# Reading a nanobody interface one change at a time

The target is a carrier domain-containing protein from Actinomycetes.

Target sequence: MSGIVTVVTEAFTRVVGEPPNRGAETTPEDVGSWGSLAHVQLVFEIERVLGIRMAESVLTNRTTVGALIEAAQAAQRAA

Starting nanobody (VHH), numbered sequentially along the chain: QVQLQESGGGLVQAGGSLRLSCAGSGRTSSILIVAWFRQAPGKEREFVSSILWSDGYTVYRDSVKGRFTIARDNAANAVYLQMNSLKPEDTAVYYCAALLYDSVDFYWGQGTQVTVSS

This is the structural model for those sequences.
């Protein structure tokens, strides 16, 4: 069973089209293909794989890969 | 810990080919992703290609698609990057990097110089 970090990292690579090059600090400025559409697709893929529902604010808060990991961790604890 | 060592760099004329190898040692059973990055003088390190360990899914930066091929060699515990139709703009230090599962940070090799002359 893959942990949340692994799920986010794999989903990021598949959906955004390259791995998070600065780890948890990776931002859309670091990875130009991480646009708004890719972000929504990424959130839904994480939710699908983990069987969770993240906070709605995550869809509009495209900040860092670390923030996605934290949001997924928080959603998993609430489940 | 995983340690990575690149090899295969060198000087080649435009249109030529090189094959880079990345040999891993240590905790290689935990590898999730192996990627190649490159850095030209005065530029930031940029993504070139990656391979997911689970199913072999590959990704390439657009400018190298059709010219470069990343492949895993499980018998040799290695990843290689076959670079064909090389151009002067491919000149850079090429780095192998690994992401382990449940880690957000890459482990980096030391780099190997690729120089493409016109």
């Amino acid at each position: 069973m893959s942990g949340i970090v692994t799920v986010v990292t794999e989903a990021f690579t598949r959906v955004v089209g390259e791995p998070p090059n600065r780890g948890a600090e990776t931002t859309p400025e670091d990875v130009g293909s991480w646009g708004s559409l890719a972000h929504v697709q990424l959130v839904f893929e994480i939710e699908r794989v983990l069987g969770i529902r993240m906070a709605e604010s995550v869809l509009t808060n495209r900040t860092t890969v670390g923030a996605l990991i934290e949001a997924a961790q928080a959603a998993q604890r609430a489940a | 810990q995983v340690q990575l060592q690149e090899s295969g760099g060198g000087l080649v004329q435009a249109g030529g080919s090189l094959r880079l190898s990345c040999a891993g040692s240590g905790r290689t059973s935990s590898i999730l992703i192996v990627a190649w990055f490159r850095q030209a003088p005065g530029k930031e390190r940029e993504f070139v290609s990656s391979i997911l360990w689970s199913d072999g899914y590959t990704v390439y930066r657009d400018s190298v698609k059709g010219r470069f091929t990343i492949a895993r060699d499980n018998a040799a515990n290695a990843v290689y990057l076959q670079m064909n139709s090389l151009k002067p703009e491919d000149t850079a230090v090429y780095y192998c990097a690994a992401l382990l599962y449940d880690s957000v940070d890459f482990y980096w090799g030391q780099g190997t110089q690729v120089t493409v002359s016109s």

All structures and outcomes here came from computational prediction and have not been tested experimentally.

## CDR3 position 104

The first variant carried V104L, and binding after this change was predicted to be weaker than in the starting design, which served as the template. The binder's V104 had rested against target G23 and A24. Leucine kept both and also reached target V5, and small contacts appeared elsewhere, including with target P20. However, binder Y101 and D102 lost their hold on target T6, hydrogen bonds included. The longer side chain may have nudged CDR3 away from that helix.

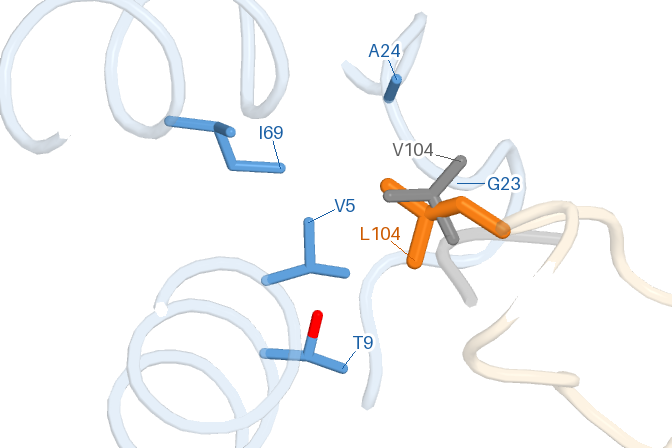
V104L near target V5, T9, G23, A24 and I69, with the old side chain in gray, the new one in orange and target residues in blue. Only one of the repeated predictions is pictured each time, with dashes for its possible hydrogen bonds; the text follows the consensus of the predictions, so the two can differ.

The V104P variant seemed, in the prediction, to bind far less strongly than the template. It could not be placed reliably on the target, so there were no new contacts to compare with valine's. Proline restricts the backbone and removes its amide hydrogen, which may have distorted the loop.

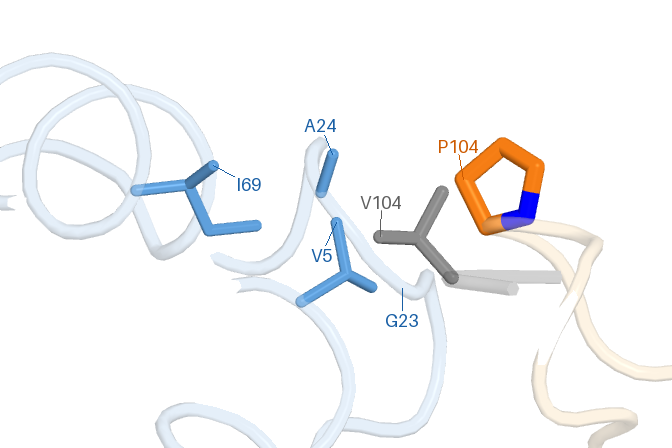
V104P with target V5, G23, A24 and I69.

## CDR2 position 57

With Y57Q, the binder was predicted to grip the target far worse. Binder Y57 had lain against target R14, and aromatic rings make good partners for arginine's flat, charged end. Glutamine offers no ring, but the complex was too uncertain to show whether this was the cause. The starting design remained the template.

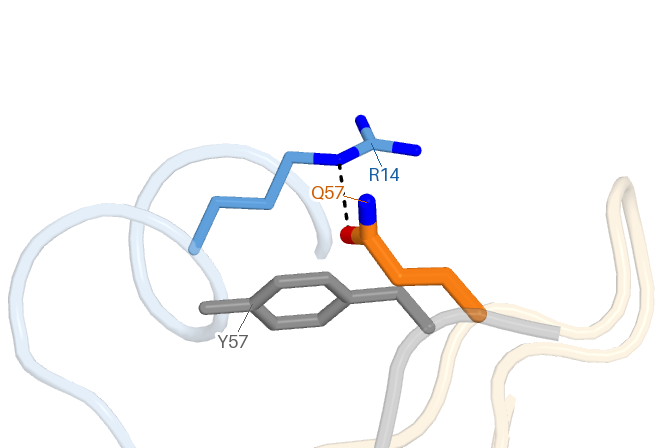
Y57Q beside target R14.

## CDR3 and CDR1 along the target helix

The computed effect of D102G was favorable for binding, and this variant became the template. Binder D102 had made hydrogen bonds to target T6 and to the backbone of target G3. Glycine kept only the backbone hydrogen bond to T6, while binder L52 gained contact with target T13. Giving up hydrogen bonds need not be costly, since polar side chains must shed water to form them. Glycine's small size and flexibility may also have let the loop settle more comfortably.

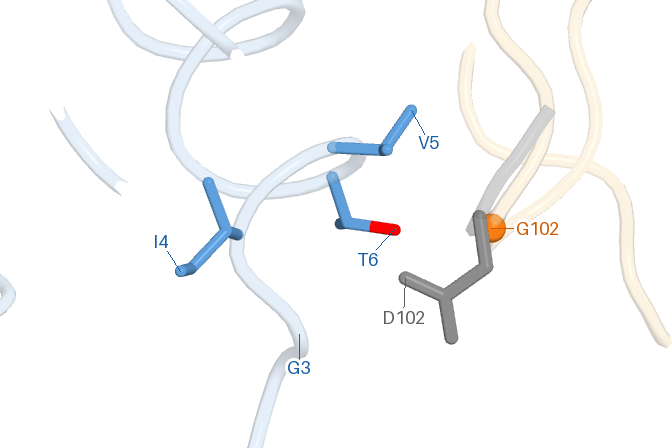
D102G with target G3, I4, V5 and T6.

Next came G102V, which was modelled as binding more loosely. The backbone hydrogen bond to target T6 disappeared, and valine found no lasting partner. CDR3 made new contacts with target S2, V5 and A24, but binder I33, L52 and Y101 lost theirs with target T13, R14 and T6, respectively. A branched side chain probably did not suit the loop shape that glycine allowed, and G102 stayed.

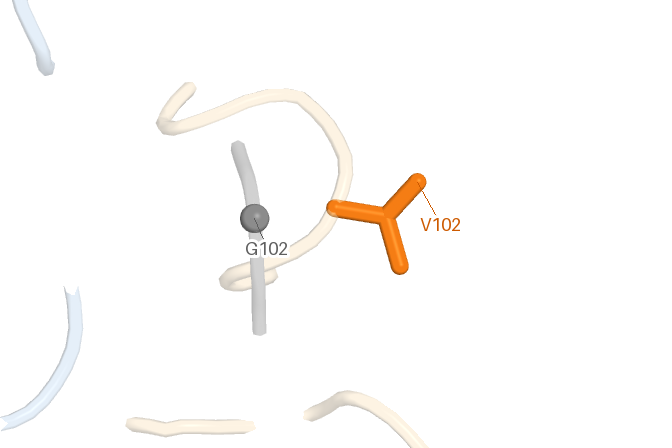
G102V, with the old binder laid onto the new pose and no target residue near enough to draw.

For L32H, in CDR1, the predicted consequence was a gain in binding, and the change was carried forward. Leucine had sat against target T6 and E10. Histidine preserved both contacts and added a hydrogen bond to E10, so it plausibly suited this polar stretch of helix better than a pure hydrocarbon did. Elsewhere, binder V104 picked up target T9, and binder I33 let go of target T13.

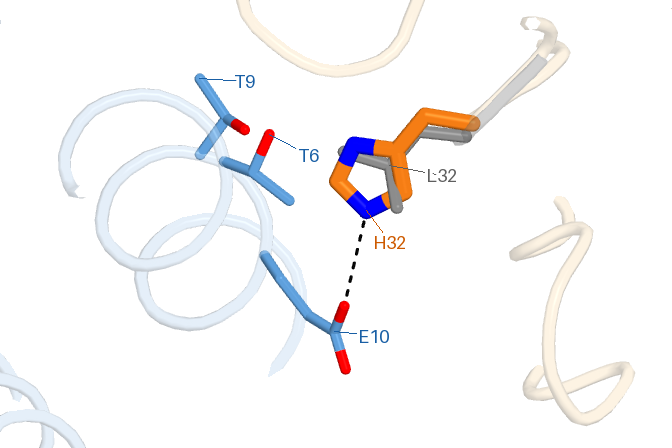
L32H beside target T6, T9 and E10.

## Where the target helix meets its loop

Binding after V59Y/S103G was predicted to be stronger, and both changes entered the template. In CDR2, V59 had reached only target G17, whereas tyrosine spanned target T13, R14 and G17. Binder S54 now formed hydrogen bonds to target E10 and R14, binder I33 met target P19, and binder Y57 no longer touched R14. In CDR3, position 103 only grazed target V5 and T9, whether it was serine or glycine. The contacts pointed toward the tyrosine, but this variant alone could not divide the credit.

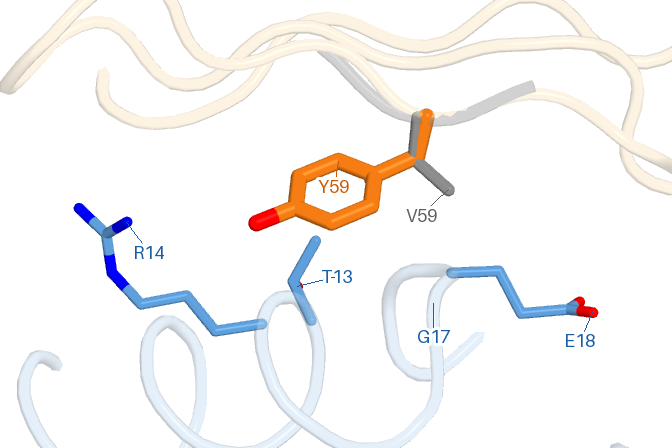
V59Y with target T13, R14, G17 and E18.

The S50R variant appeared, by prediction, to bind much less strongly than the template. The binder's small S50 had sat against target P19. With arginine there, the binder shifted, and R50 instead touched target F44 and formed a salt bridge with target E47. Binder L52 lost target E10, and binder Y59 lost target T13 and R14. Arginine was probably too large for the space beside P19, and the new salt bridge did not make up for the disruption.

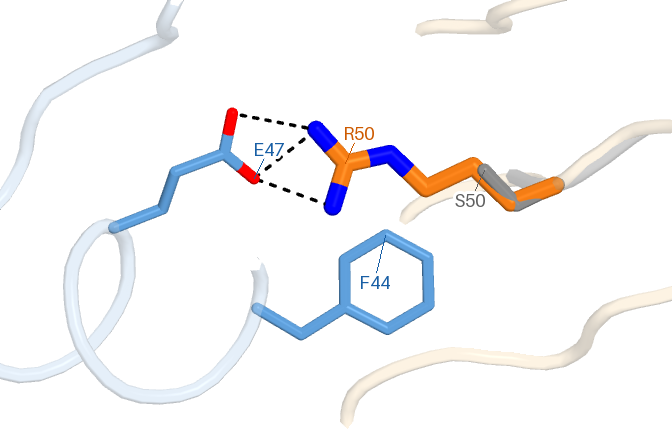
S50R with target F44 and E47, the old binder laid onto the new pose.

With Y59V, the binder was expected to hold the target less well. This change restored the original valine while leaving G103 in place, so it isolated the tyrosine's contribution. Binder position 59 again reached only target G17. Binder Y57 returned to target R14, but both hydrogen bonds from binder S54 vanished, along with the contact between binder I33 and target P19. The ring thus seemed both to cover the end of the helix and to support nearby contacts. The template kept Y59.

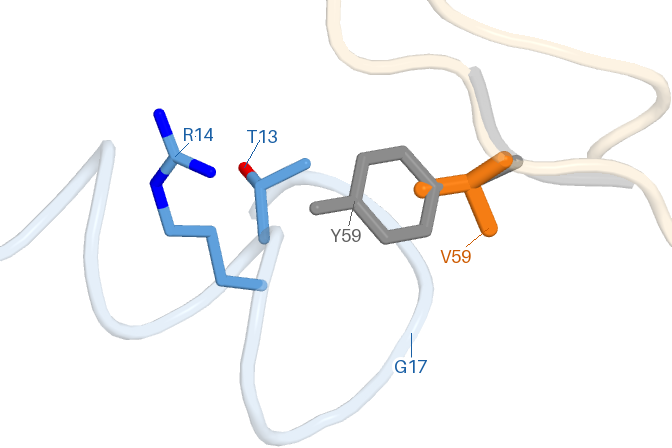
Y59V with target T13, R14 and G17.

## The CDR loops across the helix face

The modelled effect of I33L/G102K was strongly unfavorable for binding. The binder adopted a different pose, in which L33 touched target F44 whereas I33 had touched target P19. Binder K102 had no stable contact in place of glycine's backbone hydrogen bond to target T6. That echoed the valine result at 102, but because the two changes came together, neither could be blamed alone.

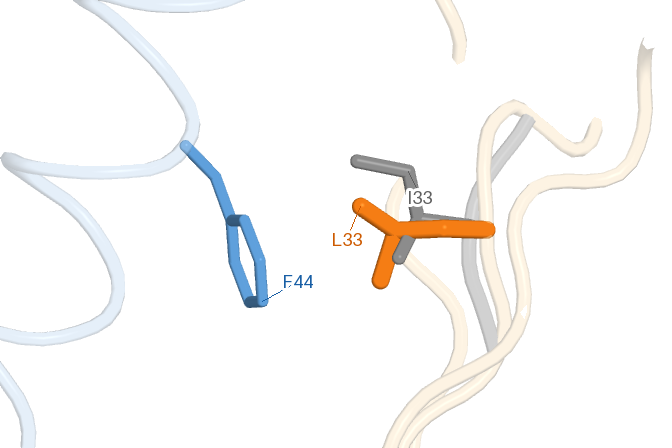
I33L with target F44, the old binder laid onto the new pose.

The H32S/L52H variant was computed to bind far more loosely. Binder S32 still formed a hydrogen bond to target E10, but lacked histidine's packing against T6 and E10. In CDR2, H52 retained leucine's contacts with target E10 and T13 but missed R14. That arginine also lost its hydrogen bond from binder S54 and its salt bridge with binder D55, and binder I33 left target P19. Thinner packing and a disturbed R14 network were both plausible causes, and this pair of changes could not separate them.

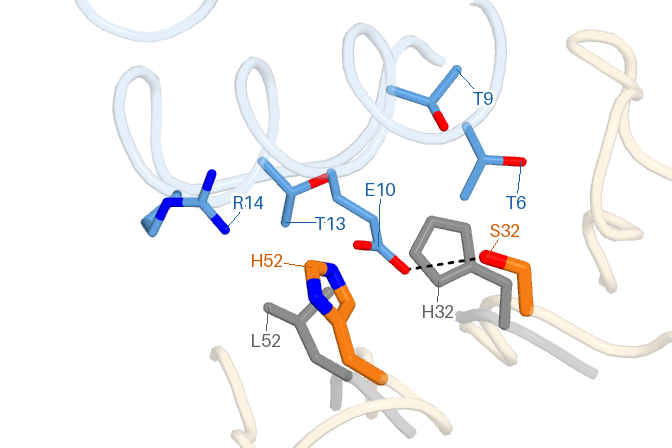
H32S/L52H with target T6, T9, E10, T13 and R14.

For S54W, the predicted consequence was a loss in binding. Binder S54 had bridged target E10 and R14 with hydrogen bonds. Tryptophan packed against E10 and still made a hydrogen bond to it, but gave up R14, while binder L52 lost target T13. A small hydroxyl apparently fitted between the two charged side chains better than a bulky ring did, so S54 stayed.

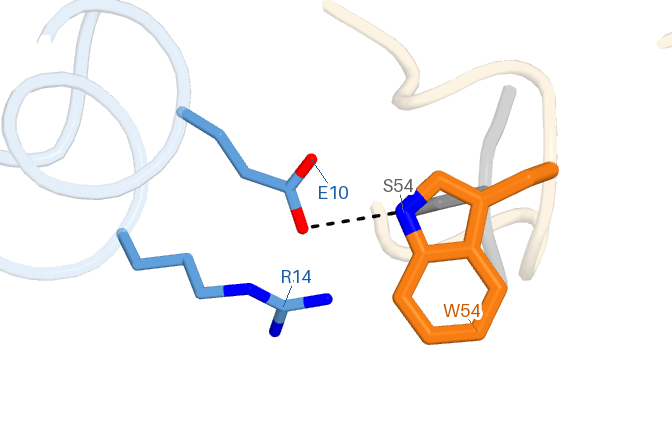
S54W beside target E10 and R14.

## CDR3 positions 104 and 105

Binding after V104A was predicted to be weaker. In this template, binder V104 nestled against target T9, G23 and A24, whereas alanine only skimmed these residues and target V5. Since leucine and proline had also fared worse earlier, the site seemed to favor valine's size and shape: enough bulk to fill the space without disturbing the loop.

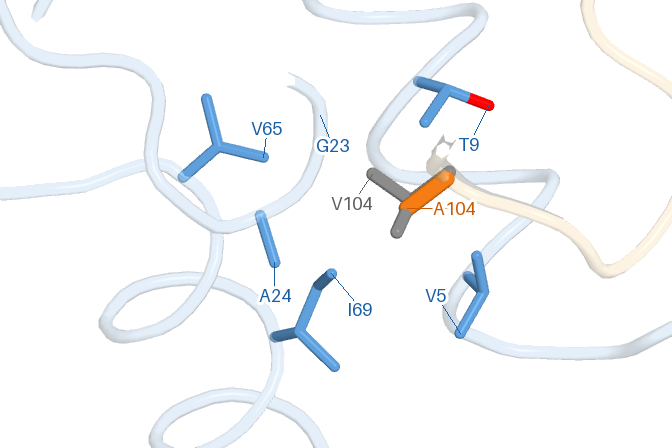
V104A with target V5, T9, G23, A24, V65 and I69.

The D105N variant seemed, in the model, to bind about as strongly as the template, and it was not adopted. Both aspartate and asparagine at this binder position made only glancing contact with target R22, G23 and A24. Although an arginine lay nearby, the negative charge evidently contributed little.

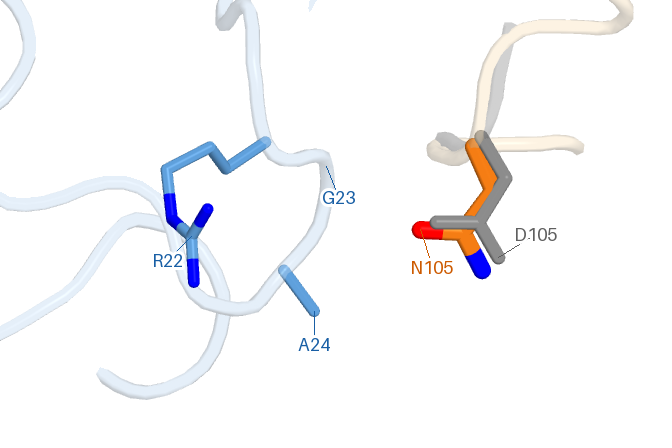
D105N near target R22, G23 and A24.

## CDR2 position 55

With D55E, the binder's predicted grip on the target was worse. Binder D55 had formed a salt bridge with target R14. Glutamate has the same charge but is one carbon longer, and it ended up near the negatively charged target E10 instead. Binder L52 lost R14, and binder S54 lost both hydrogen bonds. Repulsion and a disrupted network probably explained why so conservative a change was costly. The template kept D55.

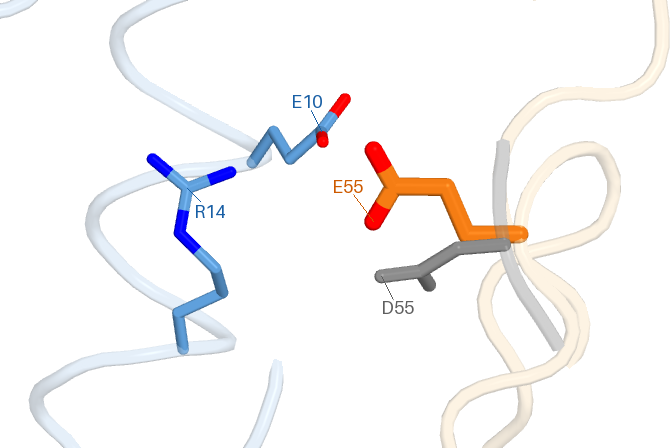
D55E beside target E10 and R14.

## CDR3 position 106

The computed effect of F106T was highly unfavorable for binding. Binder F106 had covered target P19 and N21, and the threonine variant gave no dependable arrangement of the complex. Proline rings pack well against aromatic side chains, so removing phenylalanine may have taken away an anchor, although no new contacts were available to confirm this.

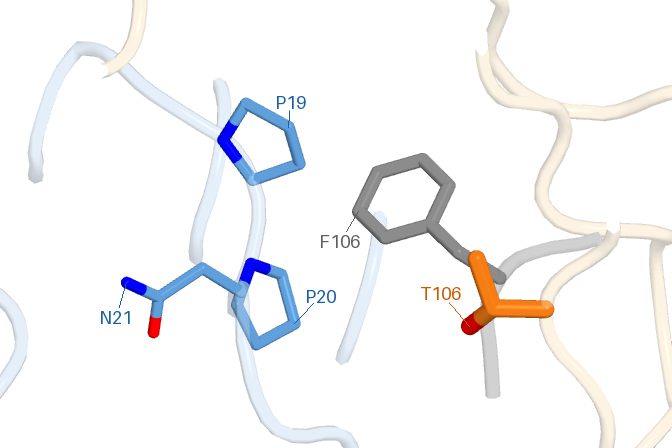
F106T with target P19, P20 and N21, the variant laid onto the earlier design's pose.

## The resulting design

The best design overall carried L32H/V59Y/D102G/S103G. It was predicted to bind far better than the starting nanobody, and its interface was modelled with confidence.

Final sequence: QVQLQESGGGLVQAGGSLRLSCAGSGRTSSIHIVAWFRQAPGKEREFVSSILWSDGYTYYRDSVKGRFTIARDNAANAVYLQMNSLKPEDTAVYYCAALLYGGVDFYWGQGTQVTVSS

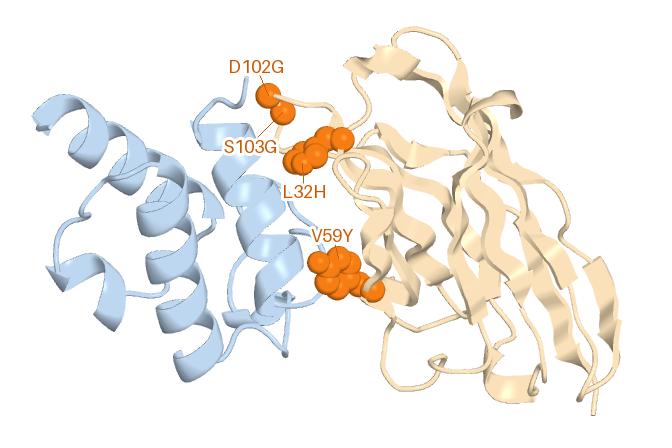
The whole final complex, with the target in pale blue, the binder in pale orange and side chains that differ from the start as orange spheres.

## What this target wants from a binder

Along the target helix, the predictions favor a close fit to E10 and R14. Binder H32 supplies packing and a hydrogen bond to E10, L52 lies across E10, T13 and R14, the small S54 bridges the two charges, and the short D55 pairs with R14. An aromatic Y59 extends the coverage to target G17. Binder Y57 is also worth keeping: replacing it was very costly early on, although it no longer contacts R14 in the final model.

At the target loop, the predictions favor aromatic and compact side chains around P19, provided by binder F106, I33, S50 and framework F47, with framework F37 against target N21. CDR3 does best with glycine at 102, whose backbone bonds to target T6 alongside the packing of Y101, and with valine at 104 against target T9, G23 and A24. Binder position 105 tolerates aspartate or asparagine, and the separate value of G103 is unknown.

The predictions argue against bulk at binder positions 50, 54 and 102, a longer acid at 55, leucine, alanine or proline at 104, and removing the rings at 57, 59 or 106. Above all, they favor changes that preserve the surrounding contacts, since a new contact often failed to pay for those it displaced.